# Designing a minibinder for Uvp1

The target was the resolvase/invertase-type recombinase catalytic domain of protein Uvp1 from Escherichia coli.

Target sequence: MIIGYARKSTHLQDVTHQVDELTKAGCEQIYHEQISRGGSKRAKNGAPELENCLKALREGDTLVVWALDRLGGSLSQVITLLDDLKKRGITFIAIKDRIDTSAPVIGEIYTHLMAIFSNFERNRNIERTRSGLAAARARG

Starting binder: MSLEIVDDPERNTVTSILRVGDREYAGTVPRSEFERVARAFADPDDDDDESNYLALAIFVFLRGLSAQQ

In silico complex, binder last:
């Protein structure tokens, strides 16, 4: 199944353009998020439509967005999401960024890129734990 | 295995380089695309610069490879 996700920005008519492009890409269902009217960047509810979209995705499905920045959050959070999708067997496409994780040349390299990212995050957490222990021992 | 960003001011491009064993892979984008993405994801409340740098290097690579169709 090909599922699209769109997120409204502050730019005029941006959601309509996203929906048009997602429809052209063959999306069978499109989830879309609204920005709070109060100008709130909150964020505490996160992206409930994105959460619904991710829950609907199954192995063999494809998630399509217009661009990476439509997923919201930090770029590192976006890369973490892409890694999770890869592990779930879900293809990801960002139309404007011309990213398609099903492309053969990207597939092999994509696995290496995600391994580097995951290993960096894991090692950083280990280093924080070791630094805390080393500081305690130095004081003892 | 390593991933890094290399600046080329003469060509006004940014290249991300992935080294795996003896193999080297590269993805190149115009500096304007690199700066656009860096600005789009800039968050003054997020100070995890190392993770964001690595994520940006990955983006440059993915986009650079995709543009080589």
């Amino acid at each position: 199944m090909i599922i699209g996700y769109a997120r409204k920005s502050t730019h005029l008519q941006d959601v309509t353009h996203q929906v048009d492009e997602l429809t052209k890409a063959g999306c069978e269902q499109i989830y879309h998020e609204q920005i709070s009217r109060g100008g709130s960047k909150r964020a505490k509810n996160g992206a409930p439509e994105l959460e619904n979209c991710l829950k609907a995705l199954r192995e063999g499905d494809t998630l399509v967005v217009w661009a990476l920045d439509r997923l919201g959050g930090s770029l590192s959070q976006v890369i973490t999401l892409l890694d999770d999708l890869k592990k779930r067997g879900i293809t990801f496409i960002a139309i404007k960024d011309r990213i398609d994780t099903s492309a053969p040349v990207i597939g092999e390299i994509y696995t290496h890129l995600m391994a580097i990212f995951s290993n960096f995050e894991r090692n950083r957490n280990i280093e924080r734990t070791r630094s805390g222990l080393a500081a305690a021992r130095a004081r003892g | 295995m390593s991933l890094e960003i290399v600046d080329d001011p003469e060509r006004n491009t940014v290249t991300s380089i992935l080294r795996v064993g003896d193999r080297e892979y590269a993805g190149t984008v115009p500096r304007s695309e690199f700066e656009r993405v860096a600005r789009a994801f800039a968050d003054p409340d997020d100070d995890d610069d190392e993770s964001n740098y690595l994520a940006l290097a990955i983006f440059v690579f993915l986009r650079g490879l995709s543009a080589q169709q």

All structures and binding effects described here were predicted by computer, not measured in a laboratory.

## The binder's second helix and its neighbours

Step 1 changed binder tyrosine 25 to phenylalanine, leucine 54 to isoleucine, phenylalanine 59 to lysine and leucine 65 to valine. The result was a far poorer predicted binder, so the starting design remained the incumbent, the best so far. Originally, Tyr25 and Leu65 had touched target Ile109, Leu54 had rested on target Ile116, Phe117 and Phe120, and Phe59 on target Leu68. The variant could not be placed reliably. Burying a charged lysine against leucine may have been costly, but no substitution was tested alone.

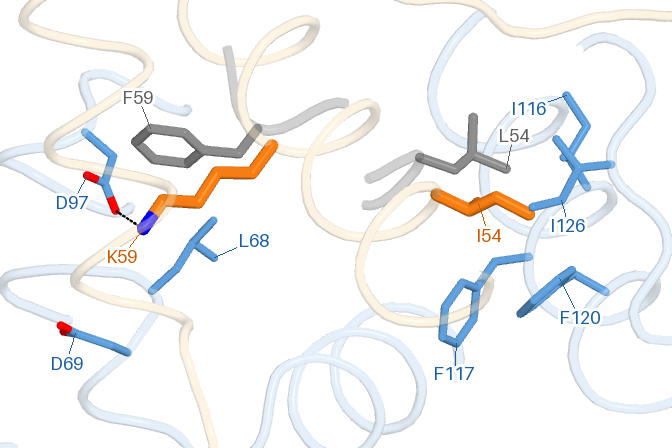
Binder leucine 54 to isoleucine and phenylalanine 59 to lysine, with old side chains gray, new ones orange, and target residues including Leu68 and Phe117 blue. In every panel, a dashed line is a polar contact in that particular model; the description keeps to bonds found in a majority of the models.

Step 2 changed leucine 3 to isoleucine, glutamate 4 to histidine, valine 37 to threonine and serine 51 to arginine. This slight predicted gain became the incumbent. Ser51 had hydrogen-bonded to target Glu121 and Arg124; the longer, positive Arg51 formed a salt bridge with Glu121 and lay against target Ser76 and Phe120, though near the like charge of target Arg128. Thr37 settled against target Leu75, Ile3 kept target Ile116 but lost Leu113, and position 4 made no lasting contact.

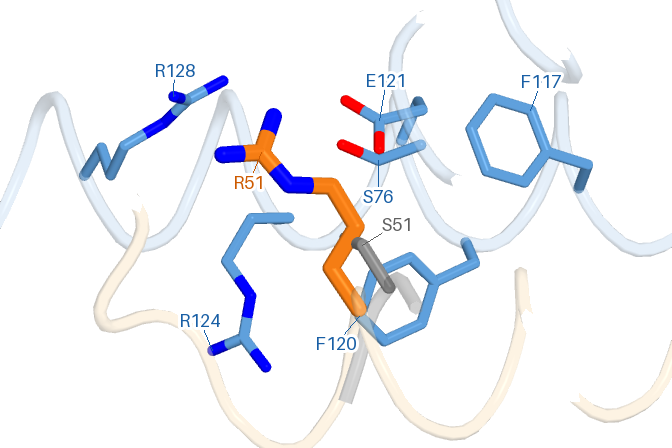
Binder serine 51 to arginine, beside target Ser76, Phe120, Glu121, Arg124 and Arg128.

Step 3 changed tyrosine 25 to tryptophan, phenylalanine 59 to tyrosine and phenylalanine 61 to methionine. It gave a far better predicted binder, and all three were carried forward. Trp25 kept target Ile109 and added His112, plausibly because its larger ring covered more surface. Tyr59 still met target Leu68 and Leu75, and flexible Met61 still met target Ile109 and Leu113. A better fit at any of these positions could have contributed.

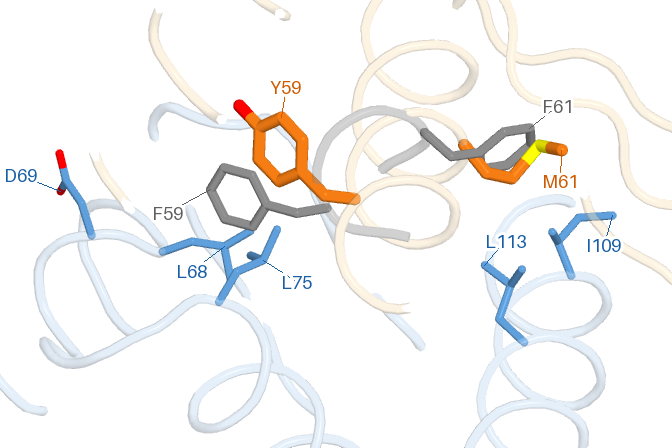
Binder phenylalanine 59 to tyrosine and phenylalanine 61 to methionine, with target Leu68, Leu75, Ile109 and Leu113.

## The helix end near target Arg98

Step 4 changed phenylalanine 41 to alanine, arginine 51 to leucine, methionine 61 to isoleucine and serine 66 to tryptophan. The predicted loss was large, and the incumbent stayed. Ala41 kept target Leu75 but gave up Asp69 and Ser74, Leu51 could not form a salt bridge, and Ile61 kept its partners. Trp66 left target Arg98 for a broader patch including Asp100, Ile106 and Tyr110. Those new contacts did not rescue the combination.

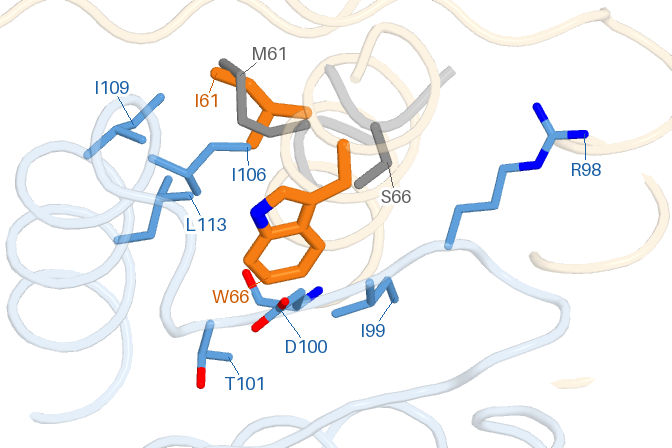
Binder serine 66 to tryptophan and methionine 61 to isoleucine, with target Arg98, Asp100, Ile106, Ile109 and Leu113.

Step 5 changed only serine 66 to tyrosine. It produced a poorer predicted binder and was dropped. Ser66 had touched target Arg98 and Ile99 and hydrogen-bonded to the Arg98 backbone. Tyr66 bonded to the backbone of target Asp100 instead and also reached Ile106. Meanwhile, binder Arg51 lost its salt bridge and Met61 lost target Ile109, suggesting that making room for the ring disturbed the rest of the helix.

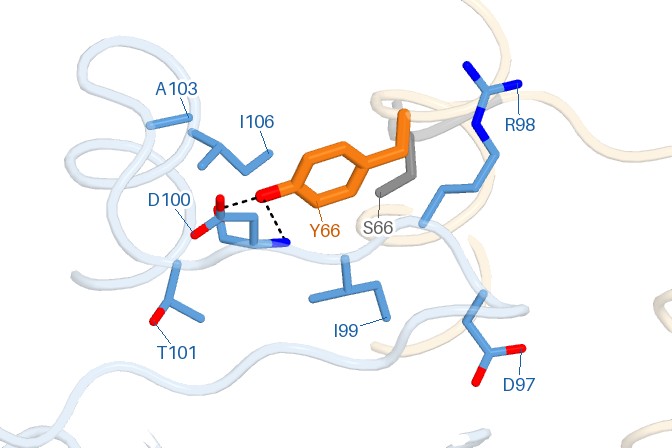
Binder serine 66 to tyrosine, near target Arg98, Ile99, Asp100 and Ile106.

Step 6 changed histidine 4 to glutamate, arginine 51 to alanine and alanine 67 to leucine. Predicted binding was about the same, and none was kept. Neither Glu4 nor Leu67 steadily engaged the target. Ala51 retained target Phe120 but lost Ser76 and the Glu121 salt bridge, so that bridge appeared dispensable in this combination.

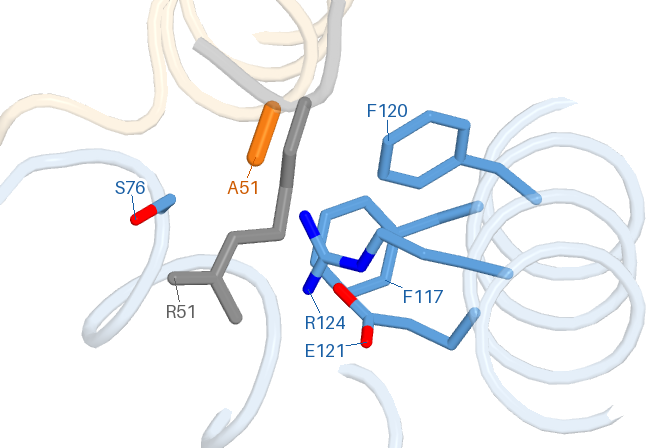
Binder arginine 51 to alanine, beside target Ser76, Phe120 and Glu121.

Step 7 changed only serine 66 to alanine. This slightly better predicted binder became the incumbent. Ala66 stayed against target Arg98 while giving up the backbone hydrogen bond and the contact with target Ile99. Lost contacts do not explain a gain, but alanine favors helices more than serine does, and it avoids tyrosine's bulk.

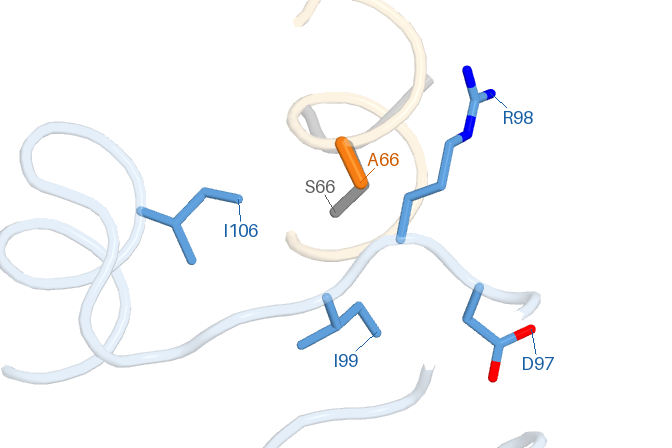
Binder serine 66 to alanine, near target Asp97, Arg98, Ile99 and Ile106.

Step 8 changed asparagine 12 to glycine, aspartate 45 to glutamate and alanine 67 to leucine. Predicted binding was essentially unchanged, and the incumbent stood. Positions 12 and 45 had no persistent target contact before or after, and Leu67, like alanine, only grazed target Arg98. These sites were probably too peripheral to matter much.

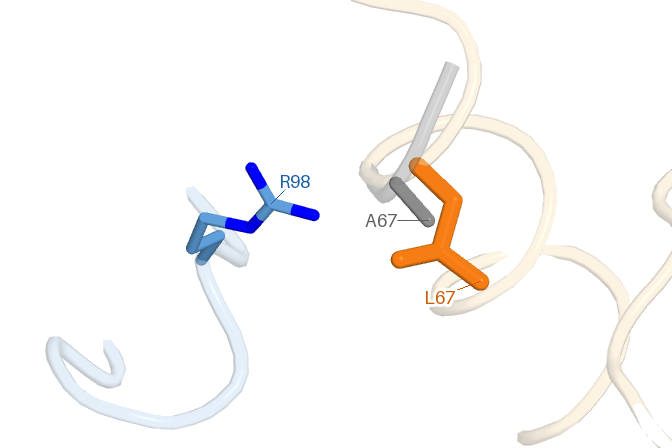
Binder alanine 67 to leucine, with target Arg98.

## Around target Glu121 and Asp97

Step 9 changed arginine 51 to threonine, tyrosine 59 to phenylalanine and arginine 63 to alanine. The set was a predicted loss and was discarded. Thr51 traded the salt bridge with target Glu121 for a hydrogen bond to Arg124. Phe59 kept target Leu68 but exchanged Leu75 for Asp97 and Ile99. Ala63 merely brushed target Asp97, whose backbone had accepted a hydrogen bond from the arginine. Either lost polar interaction might have mattered.

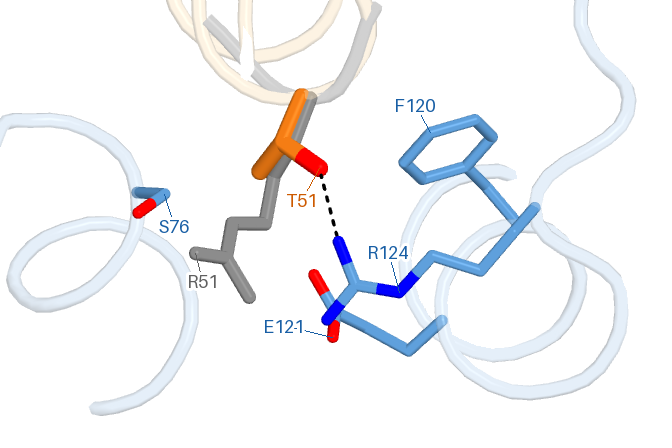
Binder arginine 51 to threonine near target Phe120, Glu121 and Arg124, with the old binder laid onto the new pose.

Step 10 changed serine 16 to alanine, aspartate 45 to glutamate and arginine 51 to serine. This poorer predicted binder was set aside. Positions 16 and 45 stayed out of steady contact, making position 51 the likeliest cause. Serine hydrogen-bonded to target Glu121 but lacked arginine's charge and its packing against target Ser76 and Phe120.

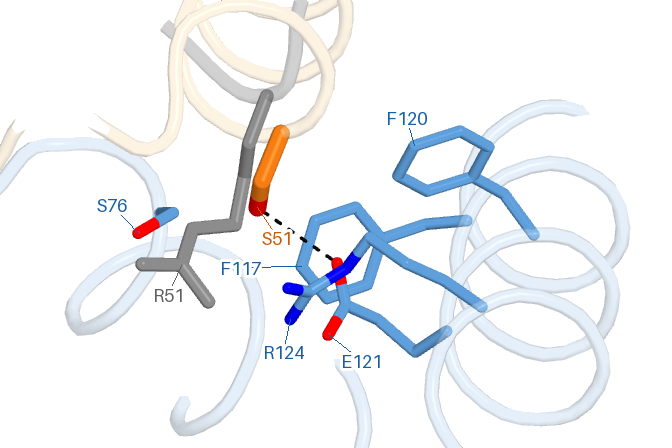
Binder arginine 51 to serine, beside target Ser76, Phe120 and Glu121.

Step 11 changed aspartate 46 to alanine, tyrosine 59 to methionine, arginine 63 to glutamate and leucine 65 to threonine. A large predicted loss left the incumbent in place. Asp46 had only skimmed the target, whereas Tyr59 had covered target Leu68 and Leu75, Arg63 target Asp97, and Leu65 target Ile109. No trustworthy arrangement emerged for the variant. Glutamate may have repelled Asp97, and polar threonine may have suited Ile109 poorly.

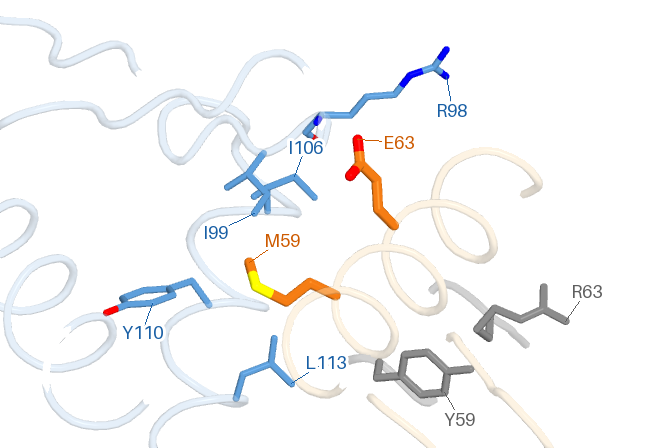
Binder tyrosine 59 to methionine and arginine 63 to glutamate, with target Arg98, Ile99 and Tyr110 and the old binder overlaid on the new pose.

Step 12 changed tryptophan 25 to tyrosine, arginine 36 to aspartate and arginine 51 to serine. It yielded a poorer predicted binder and was not retained. Tyr25 held target Ile109 but lost His112, while Ser51 replaced arginine's packing and salt bridge with hydrogen bonds to target Glu121 and Arg124. Position 36 had no stable target partner either way, which pointed toward the two reversions without separating them.

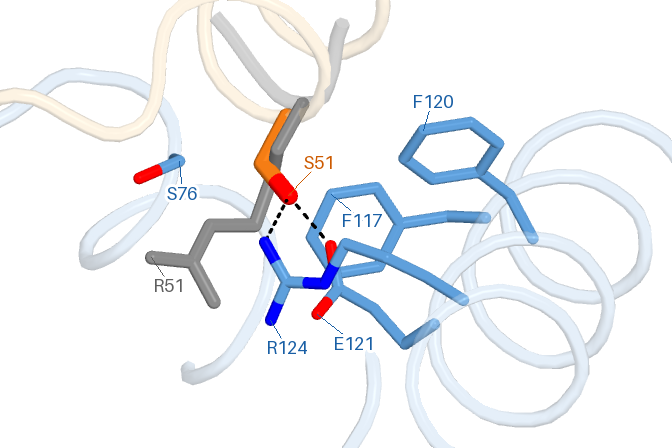
Binder arginine 51 to serine, with target Phe120, Glu121 and Arg124.

## The patch at target Phe117 and Phe120

Step 13 changed only arginine 51 to leucine. The predicted loss was slight, and arginine stayed. Leu51 preserved contact with target Ser76 and Phe120 and added Phe117 and Arg124, but lost the Glu121 salt bridge. Packing may have made up for much of the missing charge attraction, consistent with alanine being tolerated in step 6.

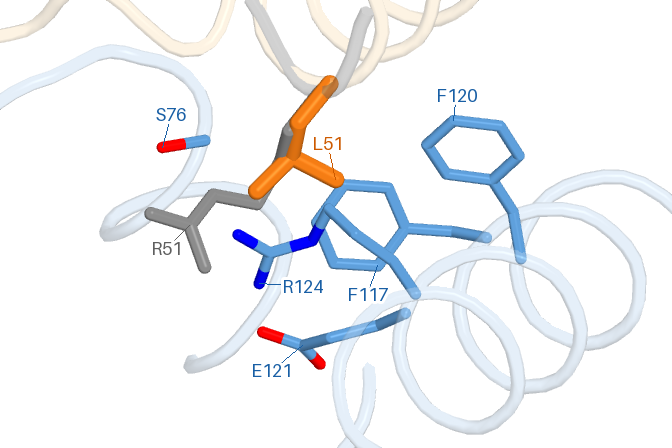
Binder arginine 51 to leucine, among target Ser76, Phe117, Phe120, Glu121 and Arg124.

Step 14 changed methionine 1 to glutamine, aspartate 48 to tyrosine and leucine 54 to isoleucine. Predicted binding was roughly level, so the incumbent remained. Gln1 kept target Ile116 but lost His112. Tyr48 swapped a salt bridge with target Arg124 for contact with Arg128. Ile54 held target Phe117 and Phe120 while trading Ile116 for Ile126. These exchanges may have cancelled out.

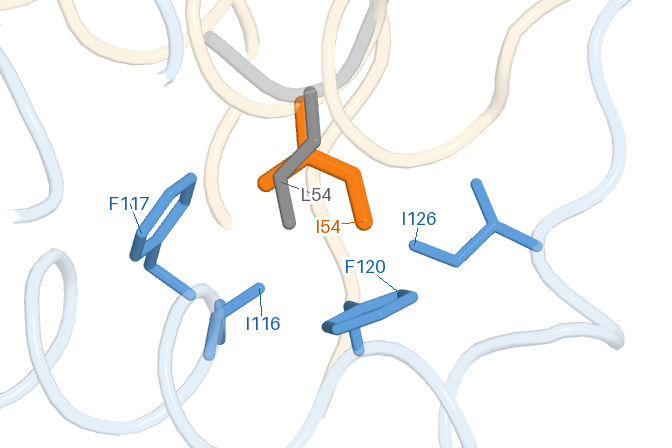
Binder leucine 54 to isoleucine near target Ile116, Phe117, Phe120 and Ile126, with the old binder superimposed on the new pose.

## The whole interface

The best design came from step 7. It carried Ile3, His4, Trp25, Thr37, Arg51, Tyr59, Met61 and Ala66 and was a far better predicted binder than the start, with an interface modelled at moderate confidence.

Final binder: MSIHIVDDPERNTVTSILRVGDREWAGTVPRSEFERTARAFADPDDDDDERNYLALAIYVMLRGLAAQQ

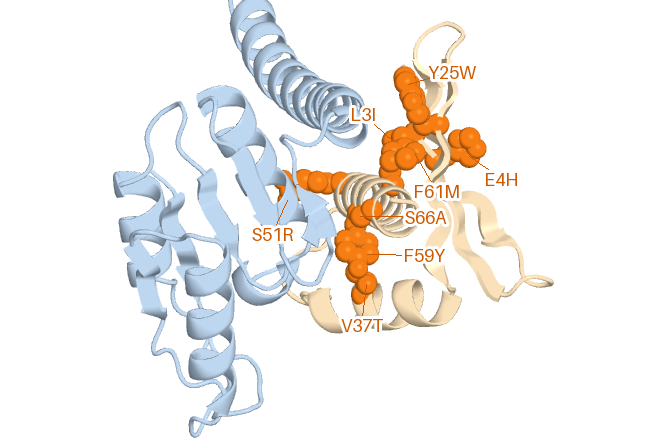
The final complex, with the target pale blue, the binder pale orange and side chains that differ from the start as orange spheres.

The predictions favored a hydrophobic face on the binder's second helix, with Leu54, Ile58, Tyr59, Met61, Leu62 and Leu65 covering target Leu68, Leu75, Ile109, Leu113, Phe117 and Phe120, flanked by binder Phe41 and Trp25. The largest gain came from aromatic Trp25 and Tyr59 together with flexible Met61.

At binder position 51, the predictions modestly favored arginine, which could both pack and pair with target Glu121. Position 66 did best with small alanine, and the favored designs kept Arg63 beside target Asp97. The clearest thing to avoid was a bulky ring at 66, despite its added contacts. On weaker evidence from combined substitutions, the predictions also disfavored lysine at 59, serine or threonine at 51, threonine at 65, and removing Phe41 or Arg63.